Biochemist: The target is a DUF6916 domain-containing protein from Pseudomonadaceae: MLNLISAEHFLQLQGQVCEFAADTGETLLLRVDSVNLKPNARMPSASAETRVPFSVGLTAMQPTRFMDGSCTVELPQLGRVSQLMVLREAALDRDPTQHYFQILFN

The starting antibody Fv, numbered sequentially along each chain, is: VH: QVQLVESGAEVKKPGSSVKVSCKASGGSLREHFVSWVRQAPGRGLEWMGRFFPQLDKANYAQNFPGRVTITADKSTSTVYMELRSLTSDDTAVYYCARDEDAGSFGVWGQGTMVTVSS VL: AIRMTQSPSTLSASVGDRVTITCRASQTTDSFIAWYQQKPGKAPKLLIYDETNLLSGVPSRFSGSGSGTEFTLTISSLQPDDFATYYCQQLDSSGIWTFGQGTRLEIK

In silico complex, binder last:
């Protein structure tokens, strides 16, 4: 299932809020803010048919102490997809009142 | 820049219901939690519940068991709060507020006075 | 739901005083605390979010602190514009908000 996920599944969700069910039982309401393709991050052994690496930037709709963990979300065409590693990241130069997360796909 | 405009004052009889509207000026409420907070005259703030229009998801305070429903219109520009089985204890100003940064209420409506009397 | 109790209910103070308002949660939680100021006839105004973070544009004489079950709002040098009612608010992990009952800060 995870190898069937492409950047396009998240591009269709850009600007929308999705429910991420953490394995801990917490539900995270995260807006899909960015989808960044990372073609230069391909493994040297990857064939031309392998997925282009990408990252998904997410913003929480309410404060949370969640740091990182395995989550389940509903994706277009794929339905419920589990075992997505959602990782907290620093705000950096973004709005410091918001809580930011990412998912990496290699 | 976003303003929340609520519907006008209402006078209601005990046992009836009231539905107050909250409309965003200069934006949509679709991707925001909208909370309802009331304040009886001379009393403190009381959170009633919230609604997230995009997900059709609500959370309600336990102090209003089964009496509060928060909904939105299809355009998600207006959120409604309905309070049923009114008593005189429900006389209050009803505020809508949009959840902003860190879940806190940064944008508030002007308040709607609801008076419940026989 | 977590109960939030503020103390004192009313506080009389003079311009220039340091004042502290306390908010106590009924149990230790992963809650997030905000503080609001309200003047008569007006909607509340957010001052502090996530226990300690001052909202942009709020004077630096306001500060928040606390953890566990006890949280405080401090005004280091009270100004005439600060006479108002103050509310704490917590958000729990289930998406339920609770306000404290309020503290009215009046001129002595």
């Amino acid at each position: 299932m995870l190898n069937l996920i492409s950047a396009e599944h998240f591009l269709q969700l850009q600007g929308q809020v999705c429910e991420f069910a953490a394995d801990t039982g917490e539900t995270l309401l995260l807006r899909v803010d960015s989808v960044n393709l990372k073609p230069n991050a391909r493994m040297p052994s990857a064939s031309a048919e392998t997925r282009v690496p990408f990252s998904v930037g997410l913003t929480a709709m309410q404060p949370t102490r969640f740091m990182d963990g395995s989550c389940t979300v509903e994706l277009p065409q794929l339905g419920r997809v589990s075992q997505l590693m959602v990782l907290r990241e620093a705000a950096l130069d973004r709005d410091p009142t918001q809580h930011y997360f990412q998912i990496l796909f290699n | 820049q976003v303003q929340l405009v609520e519907s006008g004052a209402e006078v209601k009889k005990p046992g009836s219901s009231v539905k107050v509207s909250c409309k965003a000026s200069g934006g949509s409420l679709r991707e925001h939690f909208v909370s309802w907070v009331r304040q009886a005259p001379g009393r403190g703030l009381e959170w009633m519940g919230r609604f997230f229009p995009q997900l059709d998801k609500a959370n309600y305070a336990q102090n209003f068991p089964g009496r509060v429903t928060i909904t939105a219109d299809k355009s998600t520009s207006t959120v409604y709060m309905e309070l049923r089985s009114l008593t005189s204890d429900d006389t209050a100003v009803y505020y809508c507020a949009r959840d902003e940064d860190a879940g806190s209420f940064g944008v508030w409506g002007q308040g709607t006075m609801v008076t419940v009397s026989s | 739901a977590i109960r939030m109790t503020q103390s004192p209910s009313t506080l009389s103070a003079s311009v220039g005083d340091r004042v502290t308002i306390t908010c106590r949660a009924s149990q230790t939680t992963d809650s997030f605390i905000a503080w609001y100021q309200q003047k008569p006839g007006k909607a509340p105004k957010l001052l502090i979010y996530d226990e300690t973070n001052l909202l942009s544009g709020v004077p630096s004489r306001f500060s928040g602190s606390g953890s566990g079950t006890e949280f405080t709002l401090t005004i280091s040098s009270l100004q005439p514009d600060d006479f108002a009612t103050y509310y704490c608010q917590q958000l729990d992990s289930s998406g339920i908000w609770t306000f404290g009952q309020g503290t009215r800060l009046e001129i002595k």

Structural biologist: All structures and binding outcomes here are predictions, with no experimental measurements behind them.

Biochemist: What does VH F33V do to the interaction with the target?

Structural biologist: It loosens the predicted interaction greatly. VH F33, in CDR-H1, rests against target L29, and with valine there is no reliable bound arrangement. The shorter side chain probably cannot fill the ring's space. The starting design remains the incumbent.

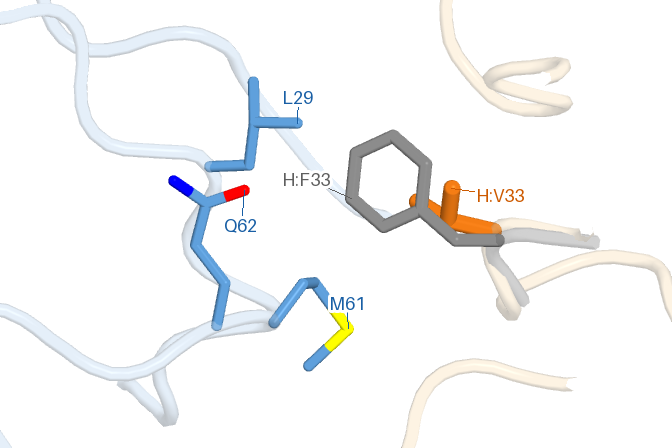
VH F33V, overlaid on the earlier design's pose near target L29, M61 and Q62, with the old side chain gray, the new one orange and target residues blue. Throughout, dashed lines are the polar contacts of just the one model drawn; some don't hold up in repeat predictions, and the text doesn't count them.

Biochemist: With VH D101E, would you call the result a stronger or weaker binder?

Structural biologist: Stronger, by prediction. In CDR-H3, VH D101 hydrogen-bonds to target Q98, whereas glutamate lies against target M61. A backbone hydrogen bond between VH A102 and target T97 also goes. The longer side chain's packing may outweigh those losses, and this mutant becomes the incumbent.

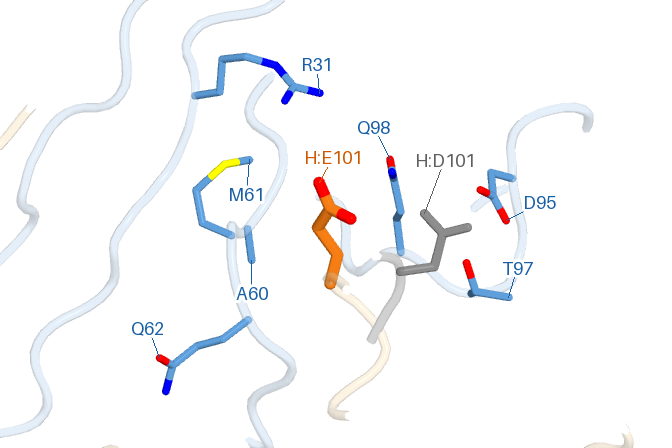
VH D101E among target residues including M61, T97 and Q98.

Biochemist: What's the binding verdict on VH R50G with VL F32L?

Structural biologist: Unfavorable: much weaker predicted binding, so neither is kept. VH R50 hydrogen-bonds to target Q62, and VL F32 covers target loop residues P63, T64 and R65. The mutant cannot be placed with confidence. Glycine has no side chain to bond with and leucine lacks the broad ring, so either could be responsible.

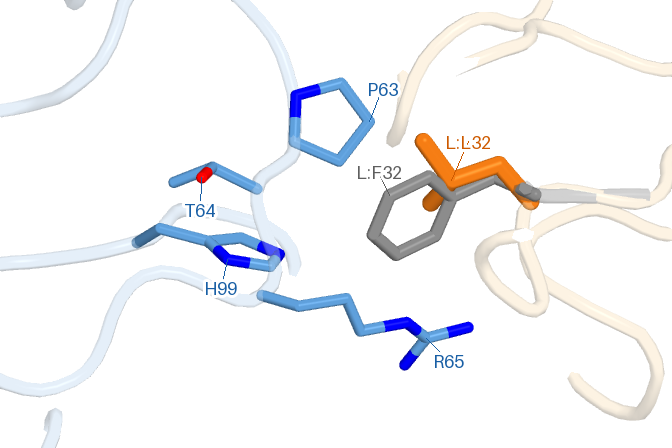
VL F32L, overlaid on the earlier design's pose, with target P63, T64, R65 and H99.

Biochemist: Suppose VL D30L is introduced. What happens to binding?

Structural biologist: Predicted binding decreases sharply, and the incumbent stays. VL D30, in CDR-L1, only grazes target R65, yet the mutant has no convincing docked position. An acid may suit that positive neighbor better than leucine does, but so slight a contact hardly explains the size of the loss.

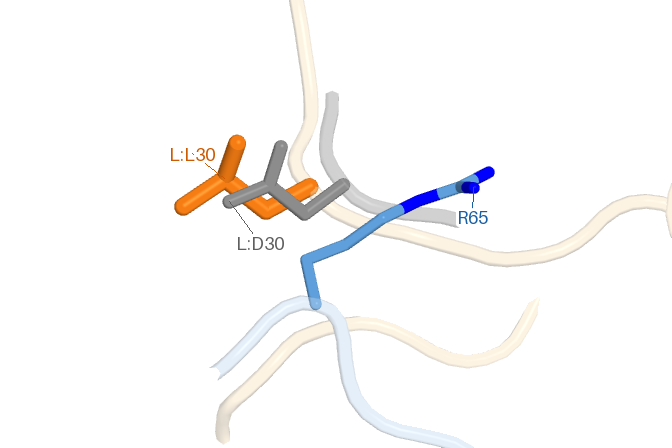
VL D30L beside target R65.

Biochemist: How would VH A102V change engagement with the target?

Structural biologist: It leaves modelled engagement about the same. The alanine brushes target P63 and T97, while the larger valine settles against T97. That closer contact brings no evident benefit, so the mutation is dropped.

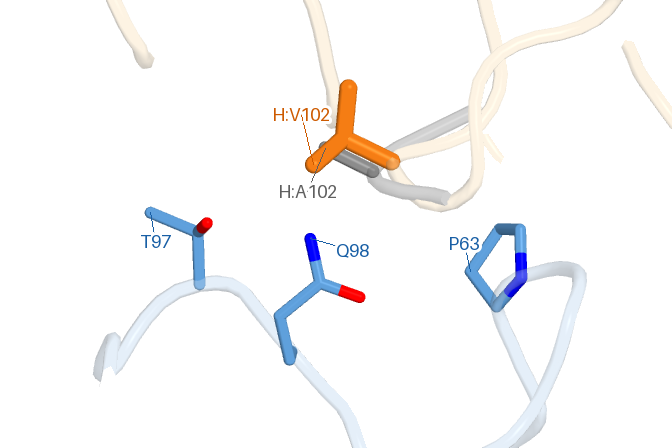
VH A102V with target P63, T97 and Q98.

Biochemist: Does VH E101Q with VH A102D strengthen the hold on the target?

Structural biologist: Yes, it strengthens predicted binding, giving a new incumbent. VH Q101 keeps the glutamate's contact with target M61 and also meets target Q98. VH D102, like the alanine, only skims target P63 and T97. A neutral amide may sit more comfortably beside methionine, but the two mutations' effects cannot be separated.

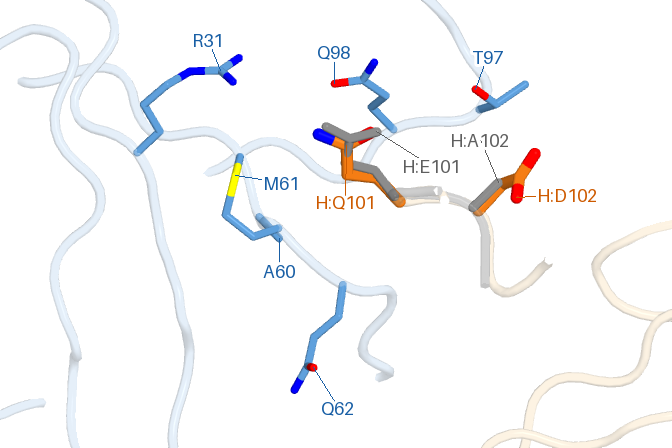
VH E101Q and A102D with target residues including M61, T97 and Q98.

Biochemist: Tell me what VL W97Y does to the interaction.

Structural biologist: It tightens the computed interaction and is carried forward. Neither tryptophan nor tyrosine at this CDR-L3 position touches the target consistently, but VH F33 gains packing against target Q62. The effect looks indirect: perhaps the smaller ring lets neighboring side chains settle differently.

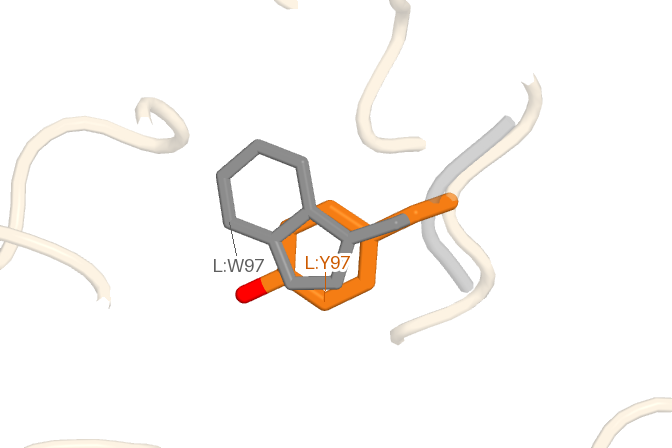
VL W97Y, with no target residue near enough to draw.

Biochemist: Would VH Q101Y make a stronger or weaker binder?

Structural biologist: Neither; predicted binding is comparable. In the incumbent, VH Q101 lies against target M61 and hydrogen-bonds to target Q98. Tyrosine packs against both without that bond, and VH F52 picks up target L29. Added packing may simply offset the lost bond. Glutamine stays.

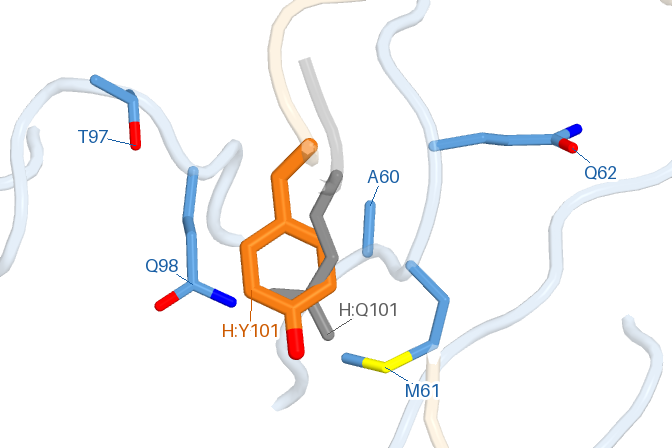
VH Q101Y with target residues including M61, Q62 and Q98.

Biochemist: What's the verdict on VH K57G?

Structural biologist: Unfavorable: weaker binding is expected. VH K57, in CDR-H2, lies along target E19 and forms a salt bridge with it, while glycine makes no lasting contact. VH F52 gains contact with target L29, apparently too little to replace the charge pair, so lysine is retained.

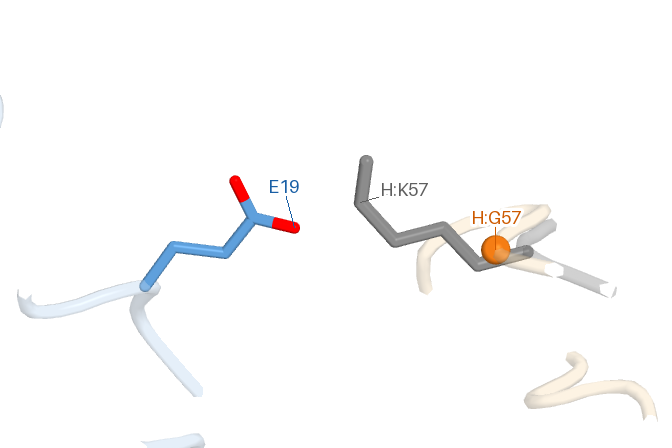
VH K57G beside target E19.

Biochemist: If VH F33T and VH G103L go in together, what happens to binding?

Structural biologist: It drops steeply in the prediction, and both are discarded. VH F33 contacts target L29 and Q62, and VH G103 just reaches target P63; the mutant yields no trustworthy complex. Leucine might crowd the interface, though the earlier valine mutant suggests that losing the ring could be enough.

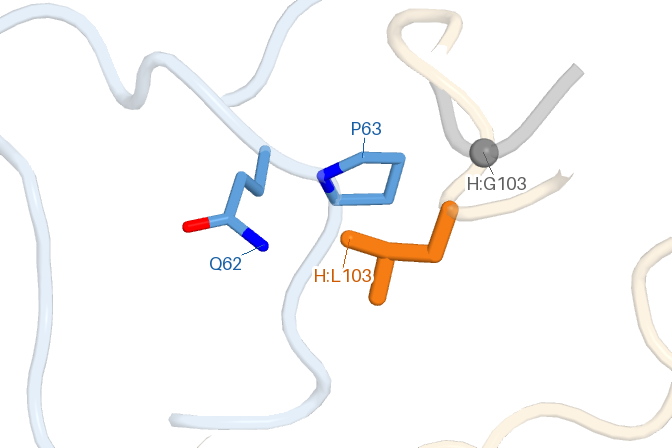
VH G103L with target Q62 and P63.

Biochemist: How would VH F52V with VH Q101W change engagement?

Structural biologist: It weakens modelled engagement greatly, so the incumbent stands. VH F52 sits against target V17 and M61, whereas valine merely brushes target L29. VH W101 loses glutamine's packing and hydrogen bond, only skimming target M61, Q62 and P63.

The binder shifts, parting VH E31 from target V17 and R31, and VH L55 from target L29. VH F33 now meets target M61 and VL S93 meets target E26, but VL D30 also approaches E26, a likely repulsion between acids. Either mutation could drive the shift.

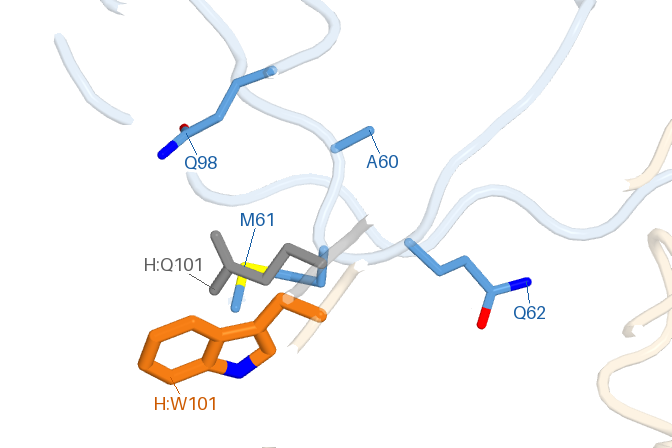
VH Q101W with target A60, M61, Q62 and Q98.

Biochemist: Does VH E31D with VL L55Q strengthen the binder's hold?

Structural biologist: Yes, predicted binding strengthens, and both join the incumbent. VH D31 preserves the glutamate's salt bridge to target R31 while its packing moves from target V17 to M61. Next door, VH R30 gains a hydrogen bond to the backbone of target G15. The shorter acid may draw CDR-H1 closer. VL position 55 has no persistent target contact before or after, but could contribute indirectly.

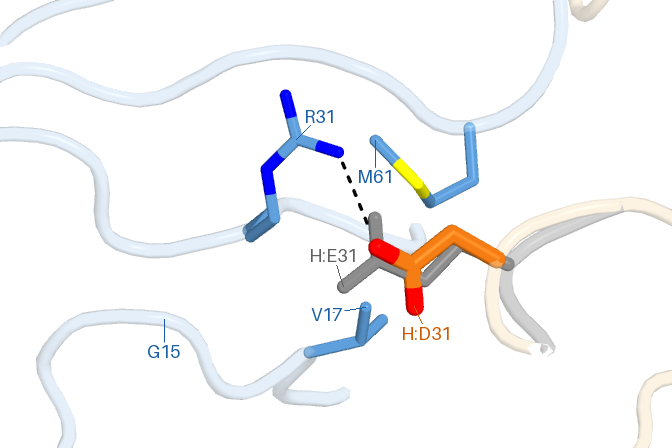
VH E31D with target G15, V17, R31 and M61.

Biochemist: What does VH F52I do to the interaction?

Structural biologist: It loosens the predicted interaction severely and is not kept. Isoleucine contacts target L29 in place of V17 and M61, and the binder moves. VH R30 loses its bond to target G15, and VH D31 loses target R31 and M61. VH F33 gains target M61 and VH L55 gains target E19, but VL D30 again nears target E26. Hydrophobicity alone seems insufficient at VH position 52; the flat ring probably sets the binder's orientation.

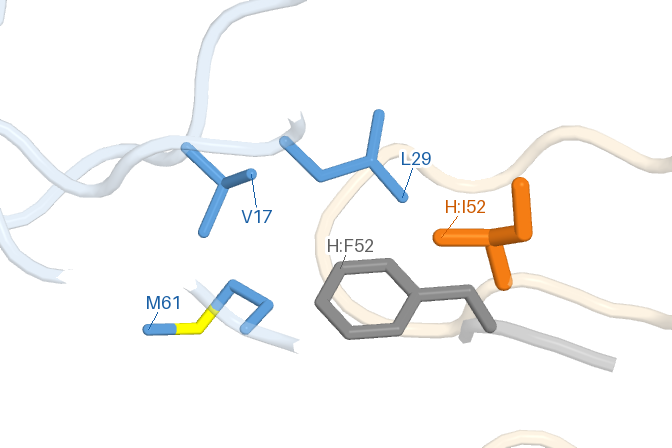
VH F52I with target V17, L29 and M61.

Biochemist: Is the binder stronger or weaker with VH R30Q?

Structural biologist: Neither; computed binding is much as before. Glutamine gives up arginine's hydrogen bond to the target G15 backbone and finds no stable replacement, suggesting that this bond contributes little. The incumbent keeps arginine.

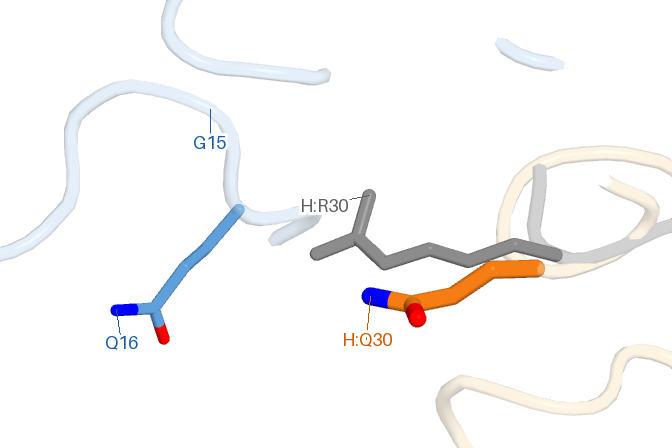
VH R30Q with target G15 and Q16.

Biochemist: What's the binding verdict on VH L55I with VL L91M?

Structural biologist: Indifferent: no real change is predicted, and neither is adopted. VH I55 retains leucine's contacts with target V17 and L29 and adds E19, while VL M91 rests on target P63 as leucine does. Both sites appear to tolerate a similar nonpolar side chain.

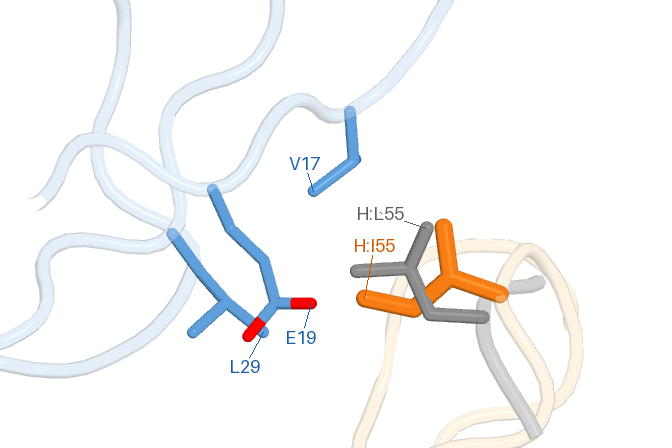
VH L55I with target V17, E19 and L29.

Biochemist: Which design comes out best overall?

Structural biologist: The incumbent carrying VH E31D, D101Q and A102D with VL L55Q and W97Y. It has a confidently modelled interface and is predicted to bind far better than the start: VH: QVQLVESGAEVKKPGSSVKVSCKASGGSLRDHFVSWVRQAPGRGLEWMGRFFPQLDKANYAQNFPGRVTITADKSTSTVYMELRSLTSDDTAVYYCARDEQDGSFGVWGQGTMVTVSS VL: AIRMTQSPSTLSASVGDRVTITCRASQTTDSFIAWYQQKPGKAPKLLIYDETNLQSGVPSRFSGSGSGTEFTLTISSLQPDDFATYYCQQLDSSGIYTFGQGTRLEIK

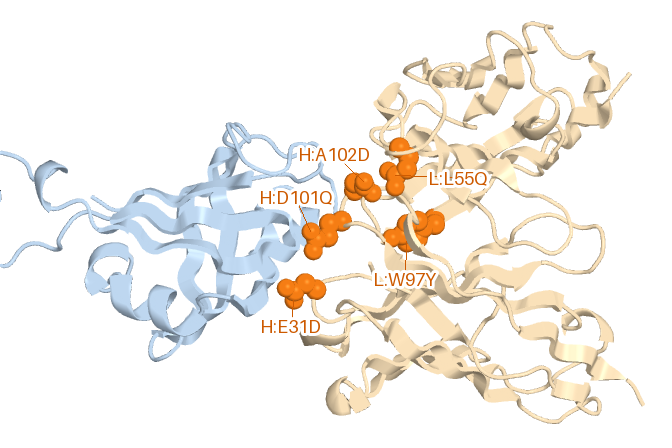
The whole final complex, with the target pale blue, the binder pale orange and side chains that differ from the start as orange spheres.

Biochemist: So what does this target want from a binder?

Structural biologist: The predictions favor aromatic rings against its strands: VH F52 on target V17 and M61, and VH F33 on target L29 and Q62, with a nonpolar VH residue 55 alongside. Around that patch they favor complementary charges, with VH K57 facing target E19 and an acid at VH 31 facing target R31. At VH 101, glutamine or tyrosine suits target M61 and Q98. Away from direct contact, tyrosine is preferred to tryptophan at VL 97.

The target's P63 to R65 loop is met by aromatic VL F32, nonpolar VL L91 and the acids VL D30 and E51, while VH R50 bonds to adjacent target Q62. The evidence is thinner here, since VH R50 and VL F32 change only together and VL E51 never changes.

The predictions argue against swapping the VH 33 or 52 rings for smaller branched side chains, removing the VH K57 side chain, or putting leucine at VL 30. They also give little reason to chase an extra contact for its own sake, as several mutants gain one without improving.